The target is the phosphocarrier protein HPr from Pseudomonadota.

Target sequence: MEYKKLILTNKLGLHLRAASKLSNLATTFQCDILISNGDGNKINAKSVLGITLLAAAFGTSVYIEASGKDEKEAINEIEKLFNSKFGEES

Starting minibinder sequence: DPLTPEEEQAADGVIVLAQQHRAQLAREGKEGSAEGRRLRRGIRILMRVIDSPRLFKRLYRKLRAYARRNANVEFEPVARIAAEVVREANQ

Predicted structure:
Amino acid sequence: MEYKKLILTNKLGLHLRAASKLSNLATTFQCDILISNGDGNKINAKSVLGITLLAAAFGTSVYIEASGKDEKEAINEIEKLFNSKFGEES
Amino acid sequence: DPLTPEEEQAADGVIVLAQQHRAQLAREGKEGSAEGRRLRRGIRILMRVIDSPRLFKRLYRKLRAYARRNANVEFEPVARIAAEVVREANQ
Repeated sequence: MEYKKLILTNKLGLHLRAASKLSNLATTFQCDILISNGDGNKINAKSVLGITLLAAAFGTSVYIEASGKDEKEAINEIEKLFNSKFGEES
Repeated sequence: DPLTPEEEQAADGVIVLAQQHRAQLAREGKEGSAEGRRLRRGIRILMRVIDSPRLFKRLYRKLRAYARRNANVEFEPVARIAAEVVREANQ
């Protein structure tokens, strides 16, 4: 299992477009990928609606867990997506 | 009271979930099945709820609770919760 704390640096946070990009990326991996904002239950990162229901805002932390064959690759690519601000300013 | 940005994002997410479920049933050849009928009924209920800020705000709170208790957010539970919201509003 790989685990990573990431910070939302895009101004709109995990809004629909960002949630869709995260879900689409997560779906390319075989591993189970869970996202949370630290408040409780973890959400399957392959669910767009689930991600939007976290209501994670700009400047807040989210926590990613990846468990499976390609878990390290998944964490690395998801970190890249966060660092690129979901393509919103780059 | 109009929807907040977070509530609007969730409404759009519900629409995406419904579209994804429809596409899955189509790929499986199940559009004419009992599952297909539940999909169409669920969509009608969801559209009614989304068109009402009061009803959708209630759905949103229930969906937040559902997501806190379940990692997997799926169409049929979401539609069932929406039906509950409509039923409660008629009491």

All structures and binding outcomes here are computed predictions, not measurements.

Q: How does E6P, in the binder's first helix, look for binding?

A: Promising: predicted binding improves, and this variant becomes the incumbent. Glutamate and proline both only graze target A55, so the contacts do not explain the gain. Proline is often tolerated at the start of a helix and may steady the backbone here.

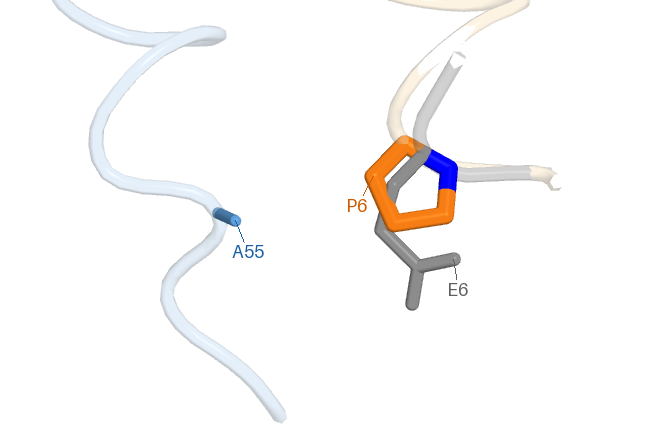
E6P beside target A55, with the old side chain gray, the new one orange and the target residue blue. Here and below, any dashes link polar atoms that lie close in one sampled model; the discussion ignores those that don't recur across predictions.

Q: Does the Y60W variant bind less or more avidly than the incumbent?

A: Less avidly, by prediction, so Y60 stays. This tyrosine in the binder's third helix rests against target L53, whereas tryptophan hardly reaches that leucine. The larger ring probably cannot settle into the same space.

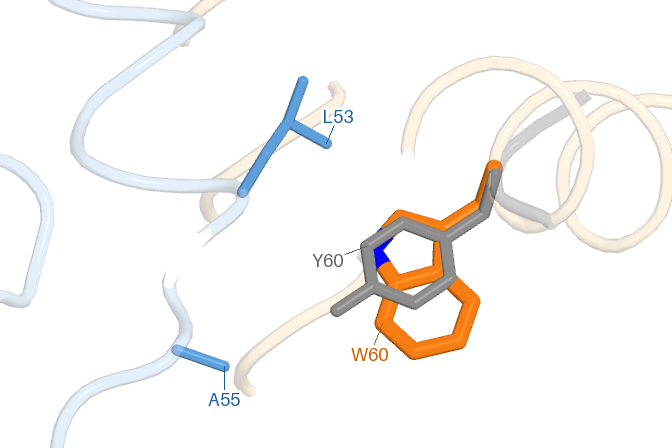
Y60W with target L53 and A55.

Q: If I introduce L39F in the binder's second helix, does binding go down?

A: Yes, it is predicted to drop, and the change is set aside. Neither side chain makes lasting contact with HPr, so any cost may come from fitting an aromatic ring into the binder's own fold.

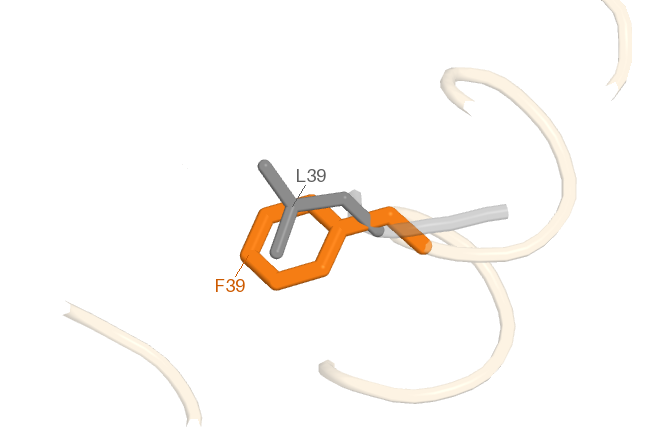
L39F, with no target residue close enough to draw.

Q: Does Q9V, in the binder's first helix, damage the interface?

A: No, predicted binding holds about level, and the incumbent keeps Q9. Both residues lie against target H15 and T52, but valine cannot make glutamine's hydrogen bond to the backbone of target L16. Binder L17 gains contact with target L49, which may offset the loss.

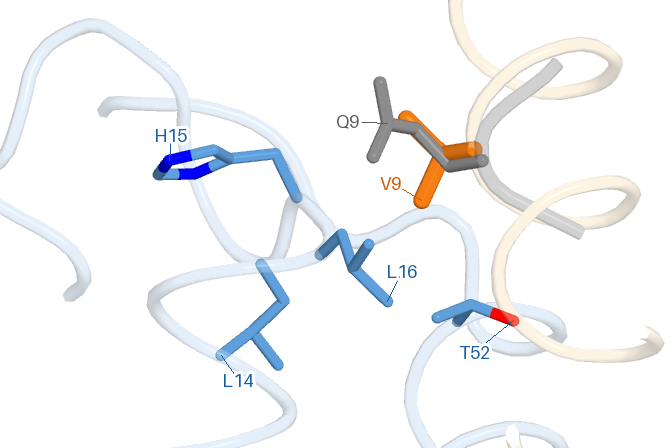
Q9V with target L14, H15, L16 and T52.

Q: What is the outlook for binding with E31L, in a binder loop?

A: Poor; modelled binding deteriorates, and E31 stays. Neither residue engages the target steadily, so the contacts offer no explanation. The loop may simply suit a charged side chain better than a greasy one.

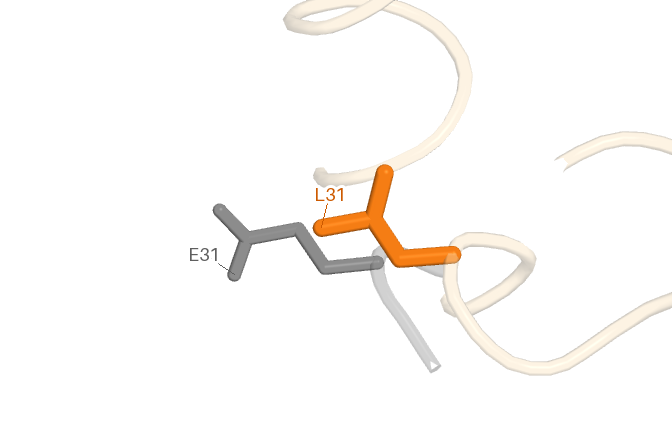
E31L, with no target residue near enough to show.

Q: With V14L in its first helix, does the binder hold HPr less or more tightly?

A: Less tightly, in the prediction, so V14 remains. Valine and leucine both meet target L49. Since the hydrophobic contact survives, shape is the likelier issue, with compact valine fitting better than the longer leucine.

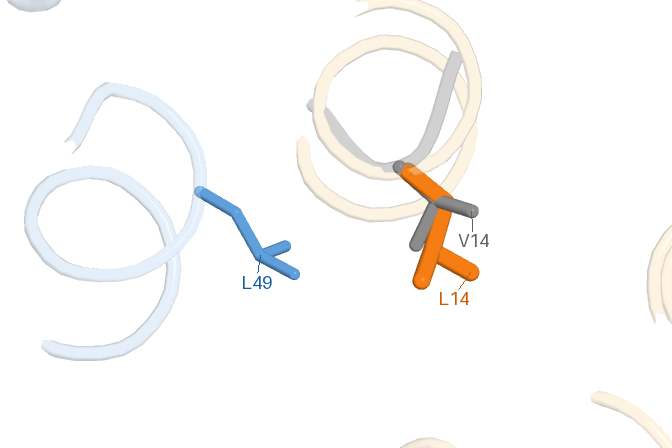
V14L with target L49.

Q: If I make A10G in the binder's first helix, does binding fall?

A: Yes, computed binding falls, and A10 is kept. Alanine lightly brushes target L49, T52 and L53, while glycine brushes only L49. Binder L17 picks up contact with target L49, but this apparently cannot make up for a lost methyl group and a possibly looser helix.

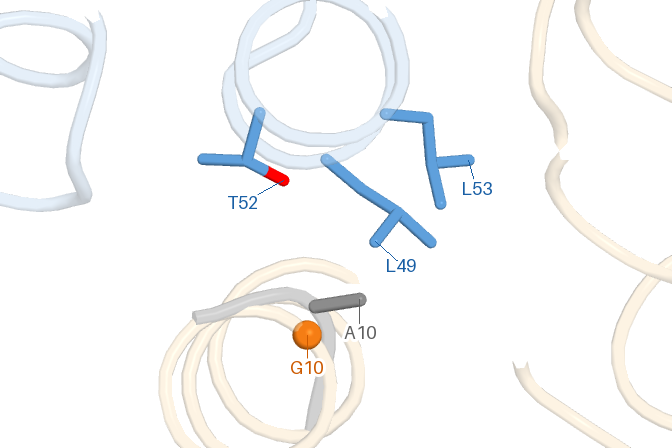
A10G with target L49, T52 and L53.

Q: Would A10T, at the same position, harm the interface?

A: Yes, binding is expected to suffer, and the incumbent stands. Threonine trades alanine's light touches for firmer contact with target L53, and binder L17 again meets target L49. However, binder Y60 loses its hold on L53, suggesting that the branched side chain displaces a useful neighbour.

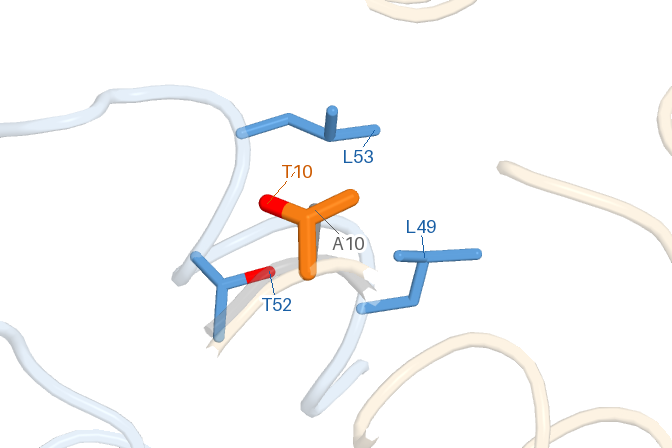
A10T with target L49, T52 and L53.

Q: How does binding look with A10Y?

A: Very poor; predicted binding deteriorates sharply, and alanine stays. The variant cannot be placed reliably on HPr, so its contacts are unknown. Tyrosine is plausibly far too large for the space beside target L49, T52 and L53.

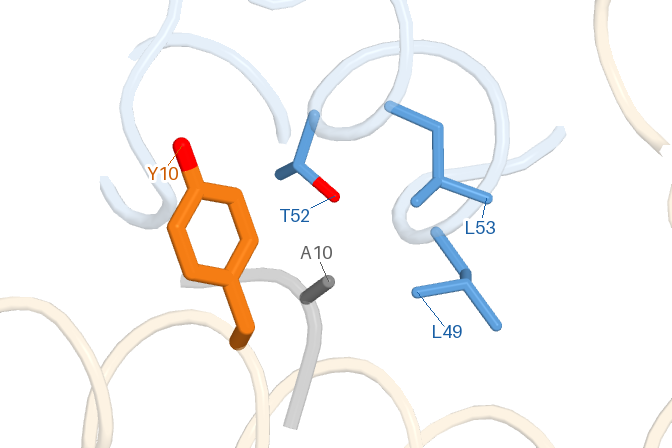
A10Y with target L49, T52 and L53.

Q: Does V16N, in the first helix, make the binder less or more avid?

A: About equally avid, by prediction, and the change is not carried forward. Asparagine leans on target V48 just as valine does. This position seems to accept a polar side chain of similar size if that contact persists.

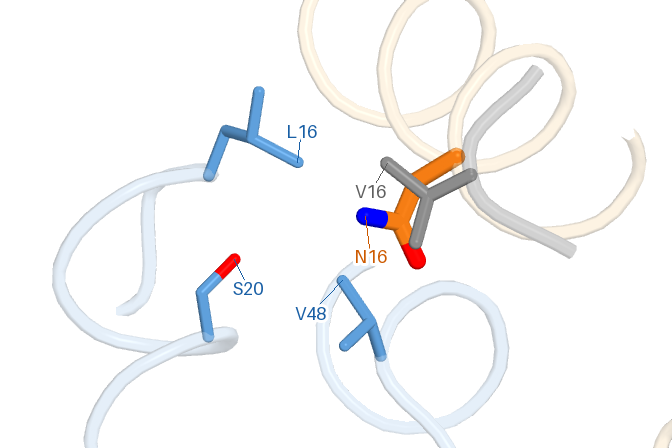
Binder V16N with target L16, S20 and V48.

Q: So if I introduce H21T, further along that helix, does binding go down?

A: No, predicted binding goes up, and H21T joins E6P in the incumbent. Neither histidine nor threonine keeps a contact with HPr. The benefit is presumably indirect, perhaps arising in how the binder's helices sit together.

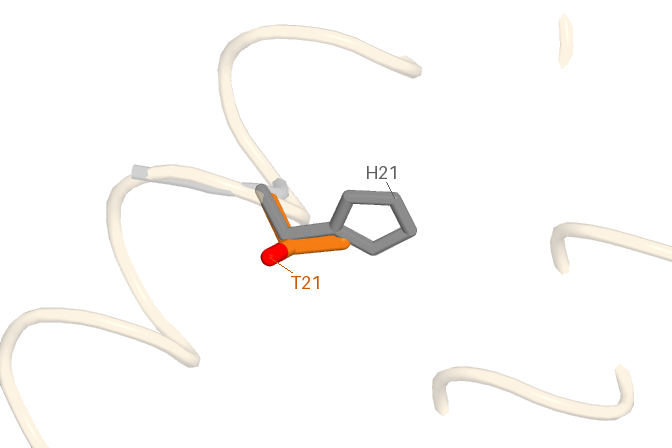
H21T, with no target residue within drawing range.

Q: With T21 now in place, does L39F damage binding?

A: Yes, modelled binding suffers badly, and L39 is retained. The second-helix position has no stable target contact with either residue, and a new contact between binder Q9 and target L16 does not explain the decline. Losses in both backgrounds suggest that phenylalanine fits the binder's fold poorly.

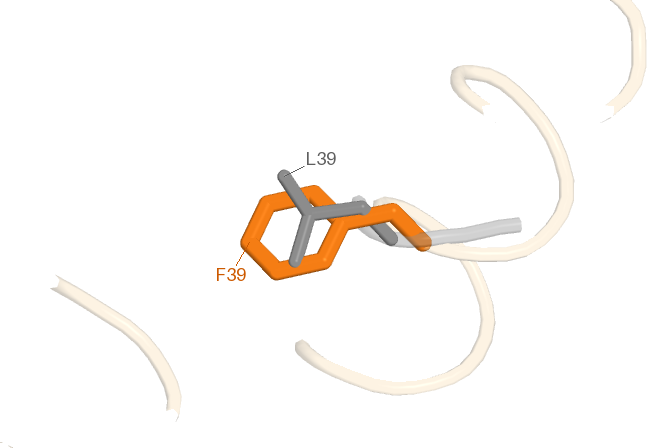
L39F, with no target residue close enough to appear.

Q: How do Q9H, Y60I and N72V together look for binding?

A: Very poor; computed binding is much weaker, and none is kept. In the incumbent, binder Q9 lies against target H15 and T52, binder Y60 meets target L53, and the binder's loop residue N72 hydrogen-bonds to target N44. The variant yields no trustworthy bound arrangement. Valine has no side-chain group for hydrogen bonding, but the loss cannot be assigned to any one change.

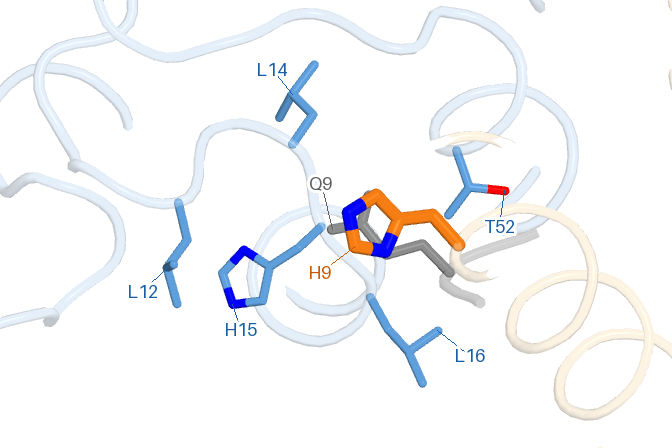
Q9H with target L12, L14, H15, L16 and T52.

Q: Does the V16A variant bind less or more avidly than the incumbent?

A: Less avidly, as modelled, so the binder keeps V16. Alanine loses valine's contact with target V48. Because asparagine preserves that contact and fares about as well as valine, reach seems to matter more here than hydrophobicity.

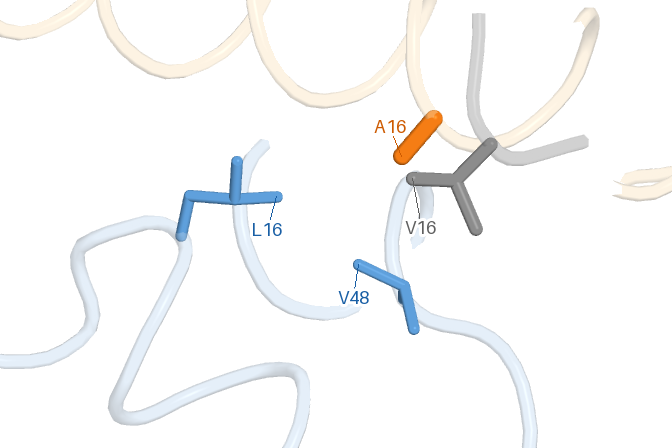
Binder V16A with target L16 and V48.

Q: If I combine A67L, A71G and N72M, does binding drop?

A: Yes, predicted binding drops steeply, and the incumbent stands. Beforehand, A67 in the binder's third helix sits against target L53, while the binder's loop residues A71 and N72 hydrogen-bond to target N44, A71 backbone to backbone. Afterwards there is no dependable model of the complex. Leucine may crowd the interface, glycine may loosen the loop and methionine may forfeit a polar bond, but the trial cannot separate these effects.

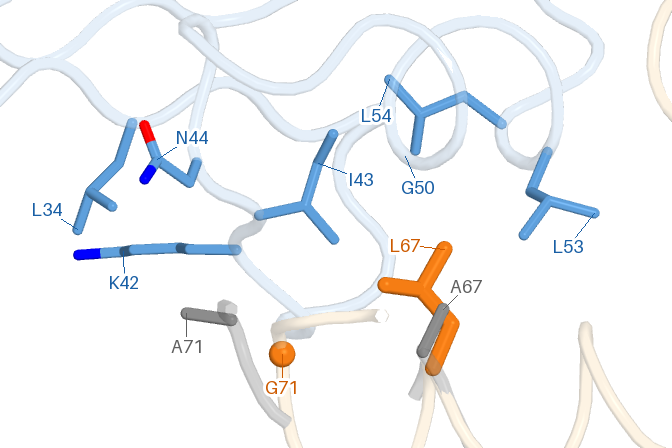
A67L and A71G with nearby target residues, including K42, I43, N44, G50 and L53.

Q: Do Q19E, I43M and M47R, made together, damage the interface?

A: No, they are predicted to benefit binding, and all three are carried forward. Binder position 19 lies in the first helix and positions 43 and 47 in the second, and none touches HPr steadily before or after. Binder Q9 gains contact with target L16. Altered charge or internal packing could be responsible, but no single change can take the credit.

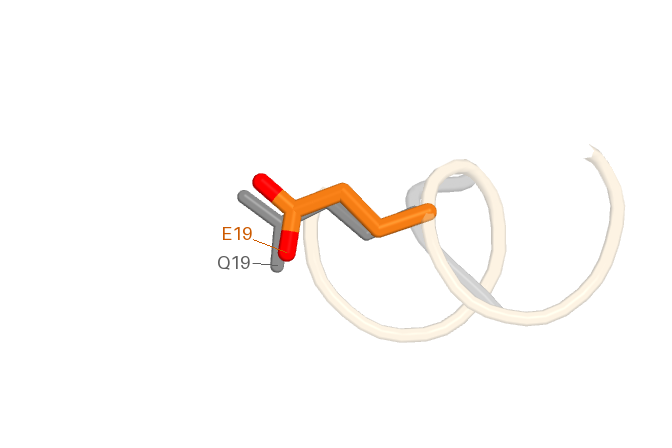
Q19E, with no target residue near enough to draw.

The best design overall carries E6P, Q19E, H21T, I43M and M47R. It is predicted to bind far better than the starting design, and its interface is modelled with confidence.

Final sequence: DPLTPPEEQAADGVIVLAEQTRAQLAREGKEGSAEGRRLRRGMRILRRVIDSPRLFKRLYRKLRAYARRNANVEFEPVARIAAEVVREANQ

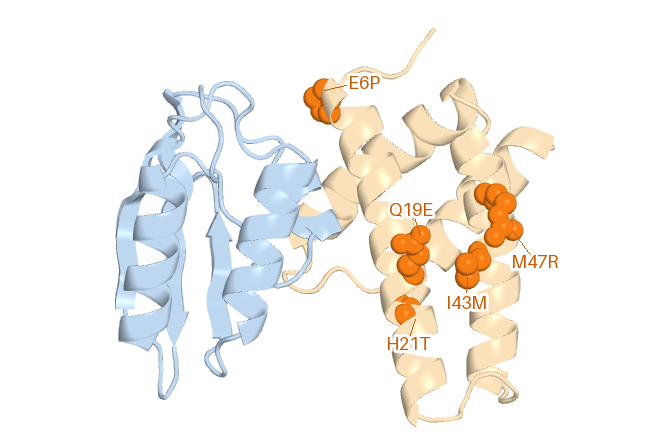
The whole final complex, with the target pale blue, the binder pale orange and side chains that differ from the start as orange spheres.

The predictions favor a binder that covers HPr's hydrophobic V48, L49 and L53 with closely fitted side chains. Target L53 is met by binder Y60, L63, R64 and A67, with tyrosine preferred to tryptophan at 60. Target L49 is met by binder V14 and V73, with valine preferred to leucine at 14. Binder position 16 needs enough length to reach target V48, which valine or asparagine supplies. At binder position 10, alanine does better than both the smaller and the larger residues tried.

Around this patch, the favored design uses polar groups. Binder Q9 lies against target H15, L16 and T52 and hydrogen-bonds to the backbone of L16, although valine does about as well there. Binder D12 also meets target L16. Binder R64 hydrogen-bonds to the backbone of target L53, binder R68 makes a backbone hydrogen bond with target N41, and binder A71 and N72 bond to target N44.

The predictions argue against added bulk at binder positions 10, 14 and 60, trimming position 16 to alanine, and either tested combination that replaces several contact residues at once. Away from the interface, they disfavor L39F and E31L. They favor keeping the contact residues intact and refining the binder around them, since every retained change sits where the binder touches HPr only lightly or has no steady contact.